How does an antibody grip a surface where acids and bases sit side by side? That was the problem posed by this site on Rpo11, a subunit of the archaeal DNA-directed RNA polymerase. Its strands and loops mixed charged side chains with nonpolar ones, and a charge is costly to cover unless a partner replaces the water it loses.

The target had this sequence: MPVKVLARDANELRVRFIGESHTSLQILRERLNSDKGVDYANYFPGHPDLDEPEFFIRTKGKNDPAKILKKLIGDIQGDFSGIKL

The starting antibody Fv had these chains: VH: EVQLLESGGGLVQPGGSLRLSCAASGFTFDTYRMSWVRQAPGKGLEWVSSISDDGDDTYYADSVKGRFTISRDNSKNTLYLQMNSLRAEDTAVYYCARKPTIFDLSPKSGYVWGQGTTVTVSS VL: QAVLTQPASLSASPGASASLTCTLRSGFDVEEYLIYWYQQKPGSPPQYLLRYNSESLKQQGSGVPSRFSGSKDASANAGILLISGLQSEDEADYYCMIDLIDSEVFGGGTKLTVL

Folding the sequences together gives this model.
């Protein structure tokens, strides 16, 4: 899941995802907002033909938004890789 | 127009206490994180403390931990700094500041400084 | 070791350009951080100028002239405040700052003299 960090500022992070589906980003948003260390997370999907989506994450306390994001991306990828059909 | 107006500074003896206030107007106060920044005479800017928009998270410079308490009253649009166990090194102009977010880059949503209030700690 | 280092002073002629640097300590990558810039004239509070991360992610303060701009020098690990078309009223102290998760960190400031 390729991710480019656009900016970090205190407990706020702005990133761009490359080549991710709207469904995958909705799952990530739900998991971020359920994390106890996250205050707010959302994304702008952008124009489907022109833009890559951008995520905004603000954390609580001293939680590092980049660290939480990396963990949750890893958990999502692990969940899909473990599914047997 | 956005305004921040500090008050409560003055002359106090070492070991004394002061409570600073910062009255905010011209913006939605409860959506902004806030800071206190001080400047000793002839010196640079030094961050003192910050607080989240809802008041639940507070942060302090090592030099003031355990002595200063930041708080806010969102119903009164006011930021506070309770300063206890004051030392000569705490002598400075104290500025209230509004912190911006990276989620809003409009010019009116930028960093804003108050006018400052002077605290002098002297025997 | 200071997190942000600024030269103590800089001089430049009216009409010229001044390039004020803000160097981050080893362990901080300037490309990752939003760099804030403030101007302070004697006897006055600081004034917010701008914040800069990249050309696509920057903010000019309200009423701040476009001759003030931000950039970064990745090879020097430094944020840069560029002031073009220098005027006598640009003579001031200039501070950089980065906002960390649990603190704000200011540089020591640069006194700009317009000769």
């Amino acid at each position: 899941m390729p991710v480019k960090v656009l900016a970090r500022d205190a407990n706020e992070l702005r990133v761009r995802f490359i080549g991710e589906s709207h469904t995958s980003l909705q799952i990530l948003r739900e998991r971020l907002n359920s994390d106890k260390g996250v205050d707010y997370a959302n994304y702008f999907p952008g124009h489907p033909d022109l833009d890559e989506p951008e995520f905004f994450i603000r954390t609580k306390g001293k939680n590092d938004p980049a660290k939480i994001l990396k963990k949750l991306i890893g958990d999502i990828q692990g969940d899909f890789s473990g599914i047997k059909l | 127009e956005v305004q921040l107006l500090e008050s409560g500074g003055g002359l106090v003896q070492p070991g004394g206490s002061l409570r600073l206030s910062c009255a905010a107007s011209g913006f939605t106060f409860d959506t902004y994180r806030m800071s206190w920044v001080r400047q000793a005479p002839g010196k640079g800017l030094e961050w003192v403390s910050s607080i989240s928009d809802d008041g639940d998270d507070t942060y302090y410079a090592d030099s003031v931990k355990g002595r200063f308490t930041i708080s806010r009253d969102n119903s009164k649009n006011t930021l506070y700094l309770q300063m206890n166990s004051l030392r000569a090194e705490d002598t400075a102009v104290y500025y209230c500041a509004r912190k911006p977010t990276i989620f809003d880059l409009s010019p009116k949503s930028g960093y804003v400084w108050g006018q400052g209030t002077t605290v002098t700690v002297s025997s | 070791q200071a997190v942000l280092t600024q030269p103590a002073s800089l001089s430049a002629s009216p009409g010229a350009s001044a390039s004020l640097t803000c160097t981050l300590r080893s362990g901080f990558d300037v490309e990752e951080y939003l760099i804030y810039w403030y101007q302070q004239k004697p006897g006055s509070p600081p004034q917010y100028l701008l914040r800069y991360n990249s050309e696509s992610l920057k903010q000019q303060g309200s009423g701040v002239p476009s001759r003030f701009s931000g950039s970064k020098d990745a090879s020097a690990n430094a944020g840069i405040l560029l002031i073009s078309g220098l005027q006598s009223e640009d003579e001031a102290d200039y501070y950089c700052m980065i906002d960390l998760i649990d603190s704000e960190v200011f540089g020591g400031g640069t006194k700009l003299t317009v000769l």

All structures and binding outcomes here were computational predictions, and none was measured. Numbering runs sequentially along each chain; antibody residues carry the label VH or VL, and unlabelled residues belong to the target. Each trial was built on the best design so far, which I call the reference.

Trial 1 made the substitutions VH R33->Y/F103->L. The arginine, in CDR-H1, had formed a salt bridge with E12 and a hydrogen bond with N11, while the CDR-H3 phenylalanine lay against E12, F56, I57 and R58. The variant was predicted to bind worse. No reliable structure emerged, and neither substitution could be blamed alone.

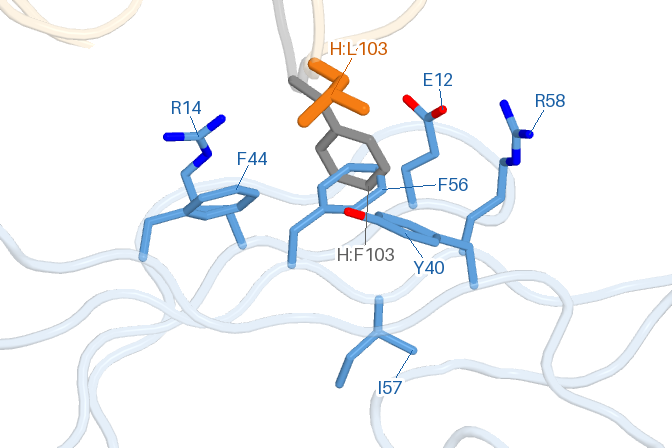
VH F103->L near E12, F56 and R58, with the old side chain gray, the new one orange and target residues blue. Dashes in these pictures mark polar contacts in a single prediction; the text goes by what most predictions agree on, which may be fewer bonds.

Trial 2 made VH R33->K alone, changing the base that paired with E12 and N11. Predicted binding was essentially unchanged, and arginine stayed. Lysine kept the salt bridge and hydrogen bond, suggesting that arginine's additional packing against E12 mattered little.

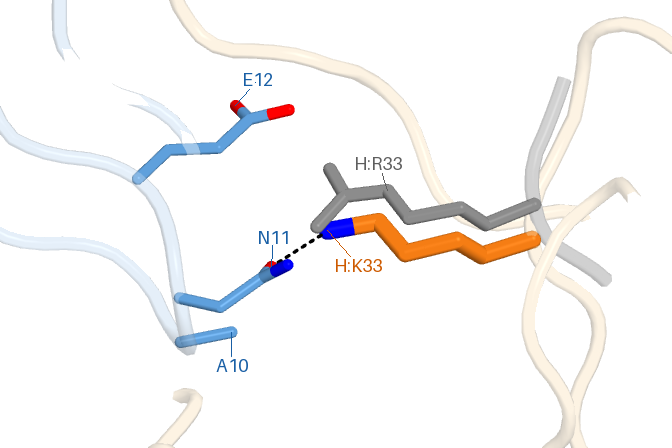
VH R33->K beside A10, N11 and E12.

In trial 3, VH T101->R replaced a CDR-H3 threonine that hydrogen-bonded to E12 and R58. Predicted affinity fell sharply. The complex could not be modelled with confidence, but a long cation may have been both crowded and repelled by R58.

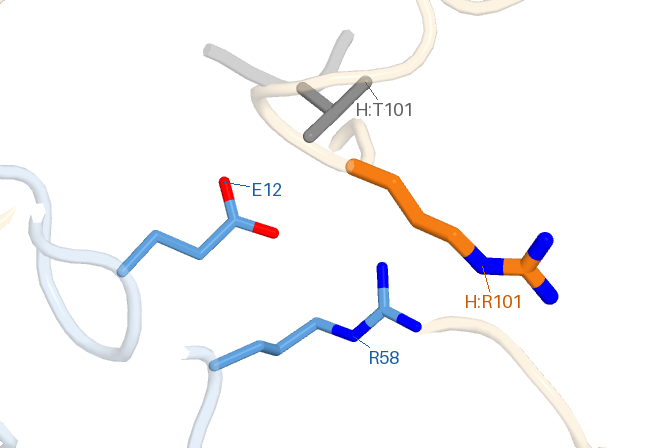
VH T101->R with E12 and R58.

Trial 4, VH T101->Y, exchanged the same partner of E12 and R58 for an uncharged ring. It was predicted to bind more weakly, again with uncertain geometry. Keeping a hydroxyl was apparently not enough, and bulk was a plausible problem in both trials.

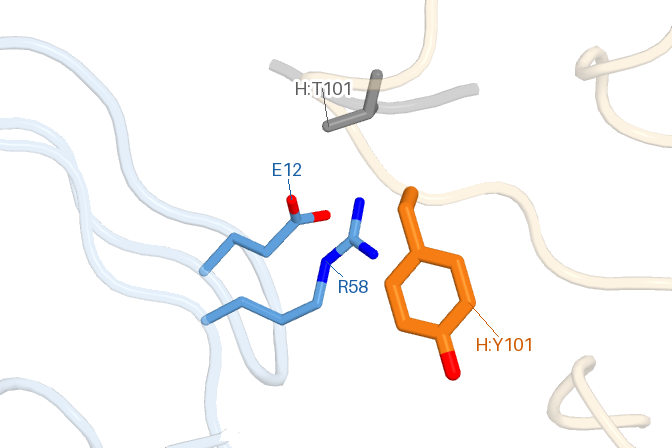
VH T101->Y with E12 and R58.

Trial 5 moved next door with VH I102->M. Isoleucine had touched A7, D9, E12, L13 and R14, with backbone hydrogen bonds to E12 and R14. Predicted binding improved, and this became the reference. Methionine gave up the D9 contact and the R14 hydrogen bond but kept the rest. Among other shifts, VL L34 gained a backbone hydrogen bond with R8, VL E32 reached V5, and VH D53 no longer sat near the like-charged D39. An unbranched, flexible side chain perhaps let the whole interface settle more comfortably.

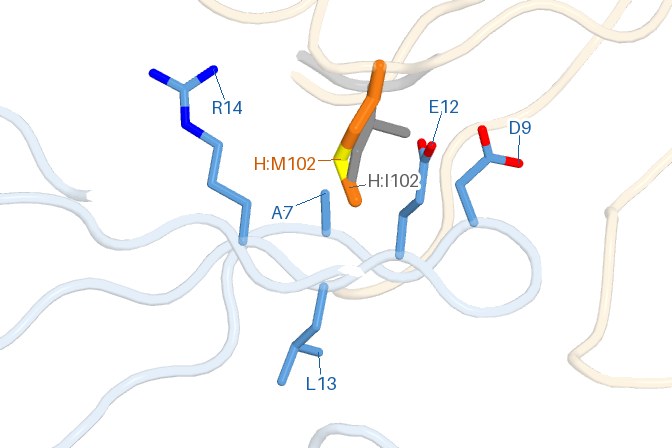
VH I102->M among A7, D9, E12, L13 and R14.

Trial 6 combined VH F103->V/VL L34->K. The phenylalanine had contacted E12, Y40, F56, I57 and R58; the leucine, in CDR-L1, rested on D9 and bonded to the R8 backbone. Predicted binding was greatly reduced. With no dependable model, lost nonpolar surface at either position was only a possible explanation.

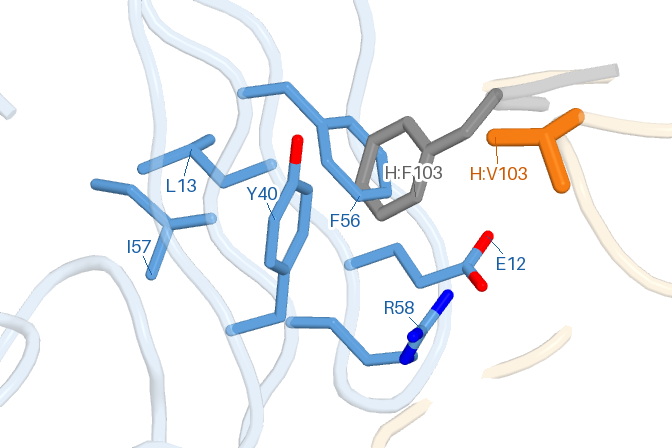
VH F103->V near E12, Y40, F56, I57 and R58.

Trial 7, VH M102->D, put an acid where methionine had covered A7, E12, L13 and R14. The variant was predicted to bind far worse. Aspartate found a salt bridge with R58 but lay close to E12, and VH T101 lost its hydrogen bonds to both. The new ion pair probably could not repay the repulsion and lost packing.

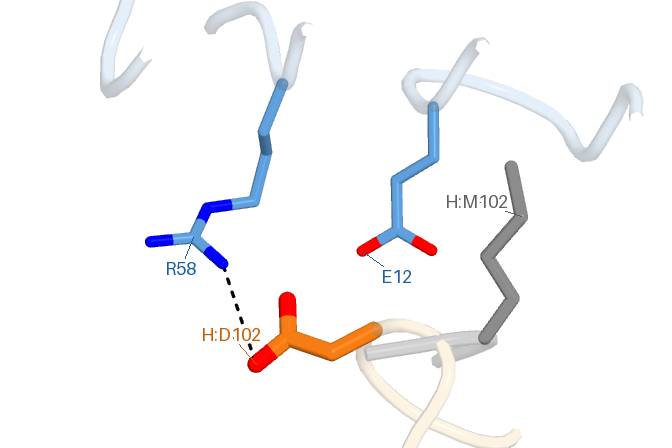
VH M102->D with E12 and R58, the old binder overlaid on the new pose.

Trial 8 made VL L34->Q, at the leucine that met R8 and D9. Predicted affinity fell steeply. Glutamine hydrogen-bonded to D9, but the packing on D9 and the backbone bond with R8 disappeared. An added polar contact seemed worth less than the close fit it displaced.

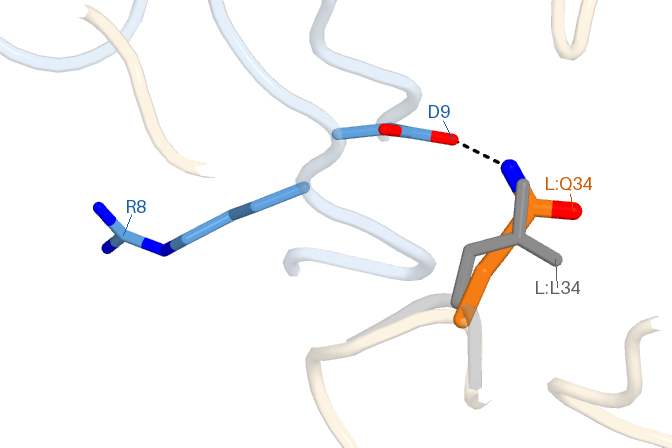
VL L34->Q beside R8 and D9.

Trial 9 made VH T101->P/F103->M, replacing the threonine bonded to E12 and R58 and the ring lying against E12, Y40 and F56 through R58. The pair was predicted to bind more tightly, and both were carried forward. Proline only grazed E12, while methionine settled against R14, F44 and F56. VH K99 gained a salt bridge with D9, VH M102 picked up R8 and D9 while leaving R14, and VH R33 lost its bonds to N11 and E12. Proline restricts the backbone and may have helped reseat the loop, although neither substitution was tested alone.

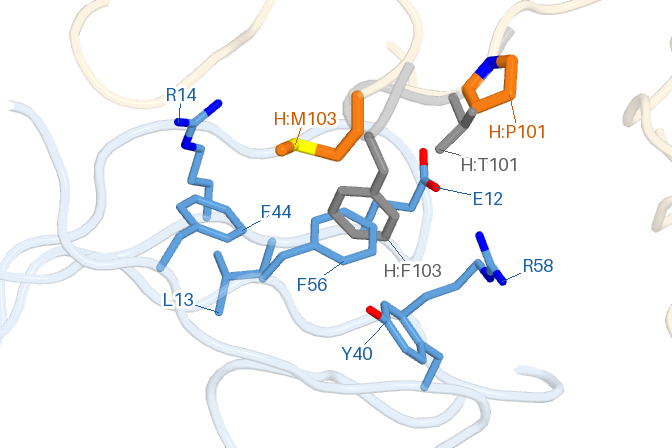
VH T101->P/F103->M with E12, R14, F44, F56 and R58.

Trial 10 introduced VH M103->F/VL I101->V. The methionine had touched R14, F44 and F56, and the CDR-L3 isoleucine K62 and D64. Predicted binding was reduced. Phenylalanine retained only F56, and the shorter valine only K62, so thinner packing at either place could have been responsible.

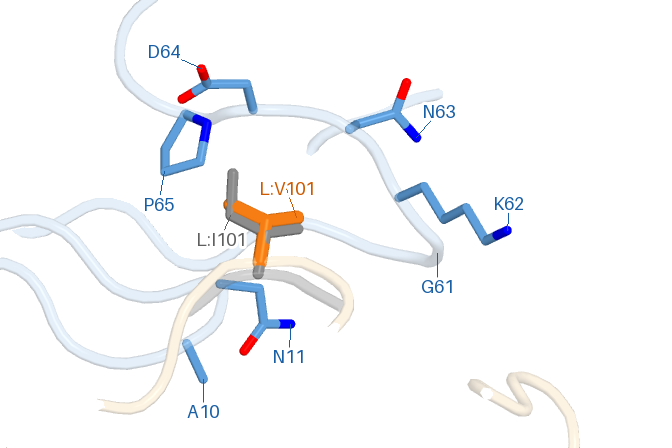
VL I101->V near A10, K62, D64 and P65.

In trial 11, VH R33->M/M102->I changed an arginine that now merely brushed A10 and N11, and a methionine spanning A7, R8, D9, E12, L13 and F56. The variant was predicted to bind much more weakly and could not be placed reliably. Trial 5 made the branched isoleucine a suspect, but removing the arginine may also have contributed.

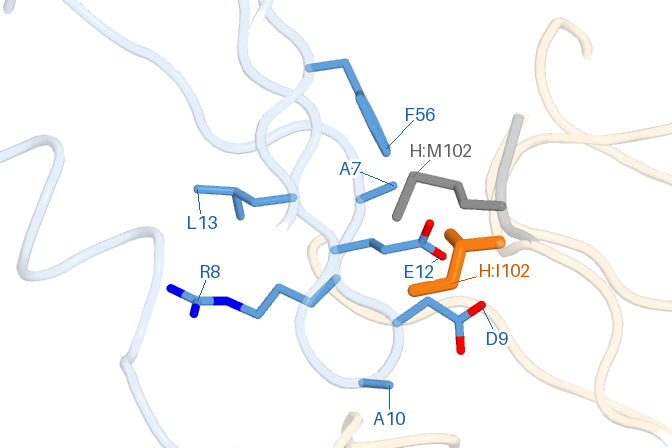
VH M102->I among A7, R8, D9, E12, L13 and F56, the variant overlaid on the earlier design's pose.

Trial 12, VH Y59->F, removed the hydroxyl from a CDR-H2 tyrosine that bonded to the G61 backbone and lay against G61 and K62. Predicted affinity held about level, and the reference kept tyrosine. The ring still touched both residues, so the hydrogen bond appeared dispensable.

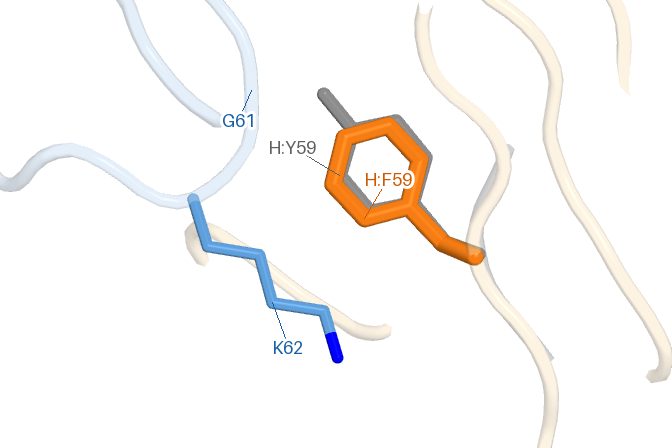
VH Y59->F beside G61 and K62.

Trial 13 made VL I101->D, where isoleucine had leaned on K62 and D64. This was predicted to bind far worse. The structure was uncertain, but any attraction to K62 may have been outweighed by repulsion from D64 and the loss of nonpolar contact.

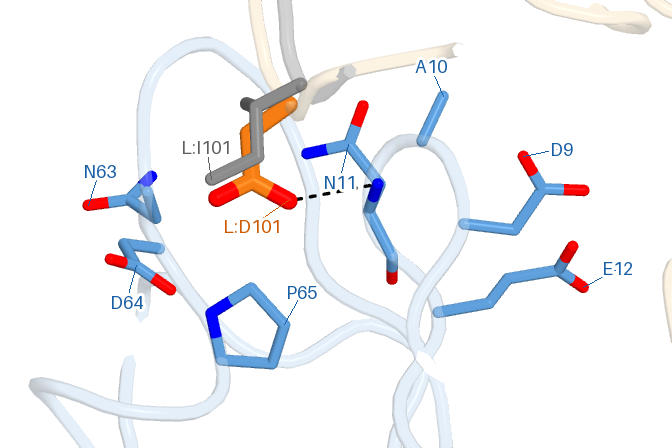
VL I101->D near D9, E12, N63, D64 and P65.

Trial 14 combined VH M103->F/VL E32->R. The methionine had met R14, F44 and F56; the CDR-L1 glutamate touched V5 and held R8 through both a salt bridge and a backbone hydrogen bond. Predicted affinity fell a long way, and no trustworthy complex was obtained. Facing R8 with another arginine was a likely penalty, though it could not be separated from the effect of phenylalanine.

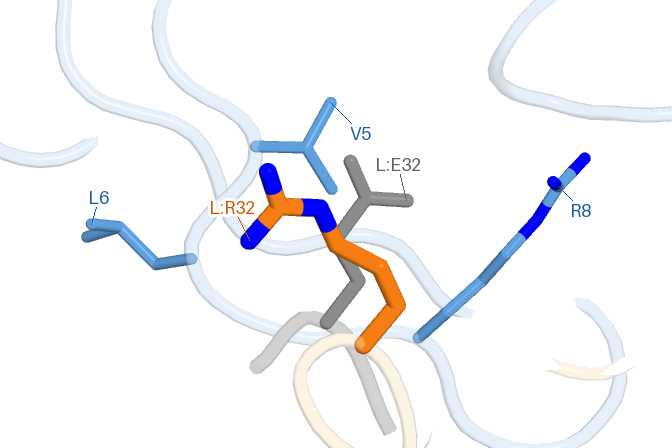
VL E32->R with V5, L6 and R8.

Trial 15, VL L34->E, returned to the leucine against R8 and D9. Predicted binding was strongly reduced. The model was too uncertain to read, but an acid beside D9 would be expected to repel it. Since neutral glutamine had also fared badly, losing leucine's nonpolar fit probably mattered too.

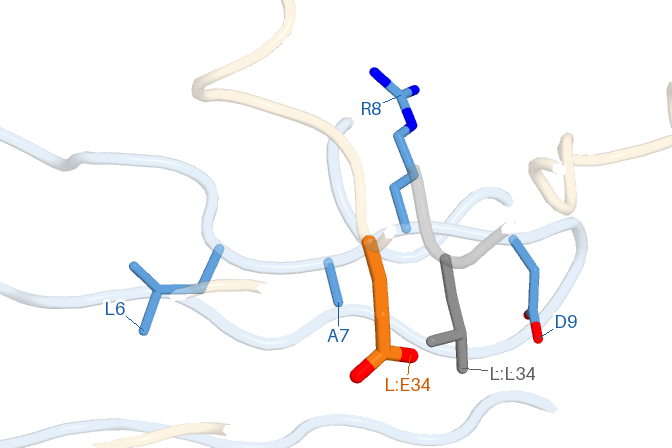
VL L34->E alongside L6, A7, R8 and D9.

Trial 16 introduced two rings, VH M102->F/VL N53->F. The methionine had covered A7 through D9, E12, L13 and F56, while the CDR-L2 asparagine bonded to the L6 backbone and touched A7. The variant was predicted to bind much worse. No convincing arrangement emerged; crowding around A7 and the missing amide were both plausible causes.

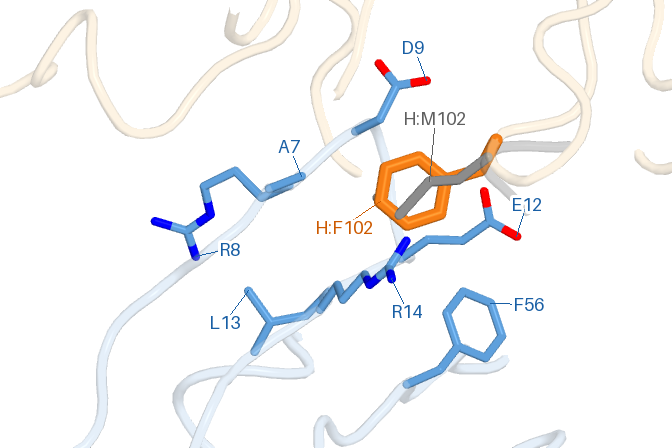
VH M102->F among A7, R8, D9, E12, L13, R14 and F56.

Trial 17 made VL D99->G in CDR-L3. The aspartate had rested on A10 and shared a backbone hydrogen bond with it, while sitting near D9. Predicted affinity rose, and the variant became the reference. Glycine lost the packing but kept the backbone bond, so relief of repulsion between the two acids was the likely benefit.

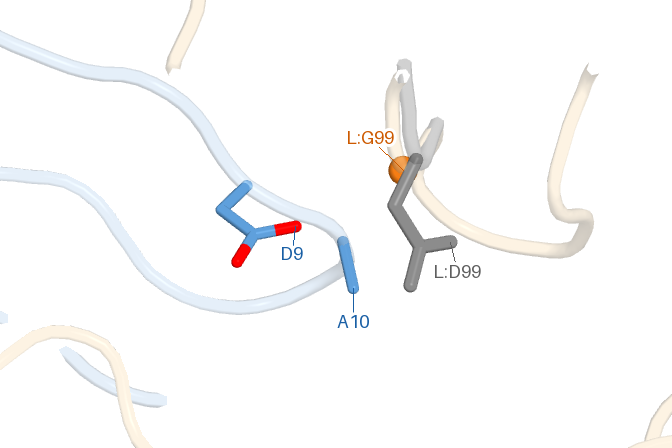
VL D99->G beside D9 and A10.

That design was the best overall. It carried VH T101->P/I102->M/F103->M and VL D99->G, had a confidently modelled interface, and was predicted to bind far better than the start.

Its chains were: VH: EVQLLESGGGLVQPGGSLRLSCAASGFTFDTYRMSWVRQAPGKGLEWVSSISDDGDDTYYADSVKGRFTISRDNSKNTLYLQMNSLRAEDTAVYYCARKPPMMDLSPKSGYVWGQGTTVTVSS VL: QAVLTQPASLSASPGASASLTCTLRSGFDVEEYLIYWYQQKPGSPPQYLLRYNSESLKQQGSGVPSRFSGSKDASANAGILLISGLQSEDEADYYCMIGLIDSEVFGGGTKLTVL

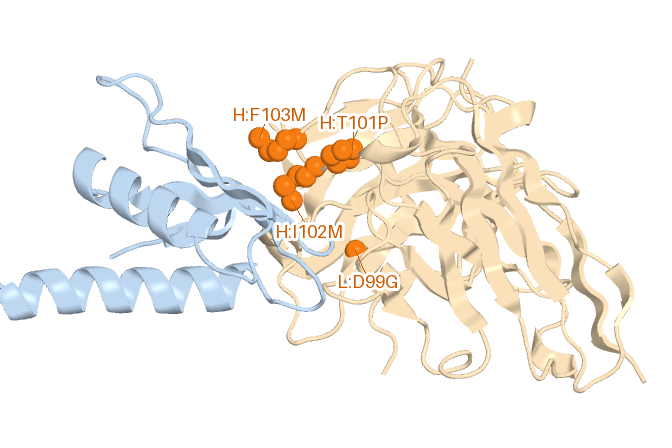
The whole final complex, with the target pale blue, the antibody pale orange and side chains that differ from the start as orange spheres.

So what did this target want? The predictions favored flexible, nonpolar side chains in CDR-H3: VH M102 across A7 through D9, E12 and L13, and VH M103 against R14 and F56, the latter together with VH P101. Along the stretch from V5 to D9, they favored keeping nonpolar VL L34, in a design where VL E32 paired with R8, VH K99 and VL Y36 engaged D9, and VL N53 bonded to the L6 backbone. In CDR-L3 they preferred isoleucine at VL 101, against K62 and D64, and glycine over aspartate at VL 99. At VH 59, either aromatic ring served.

They disfavored acids near D9, E12 or D64, bulky residues at VH 101, polar replacements for VL L34 and, less certainly, a base facing R8. For all the charge on this surface, predicted binding seemed to depend more on close nonpolar fit, backbone pairing and keeping like charges apart than on adding another salt bridge or side-chain hydrogen bond.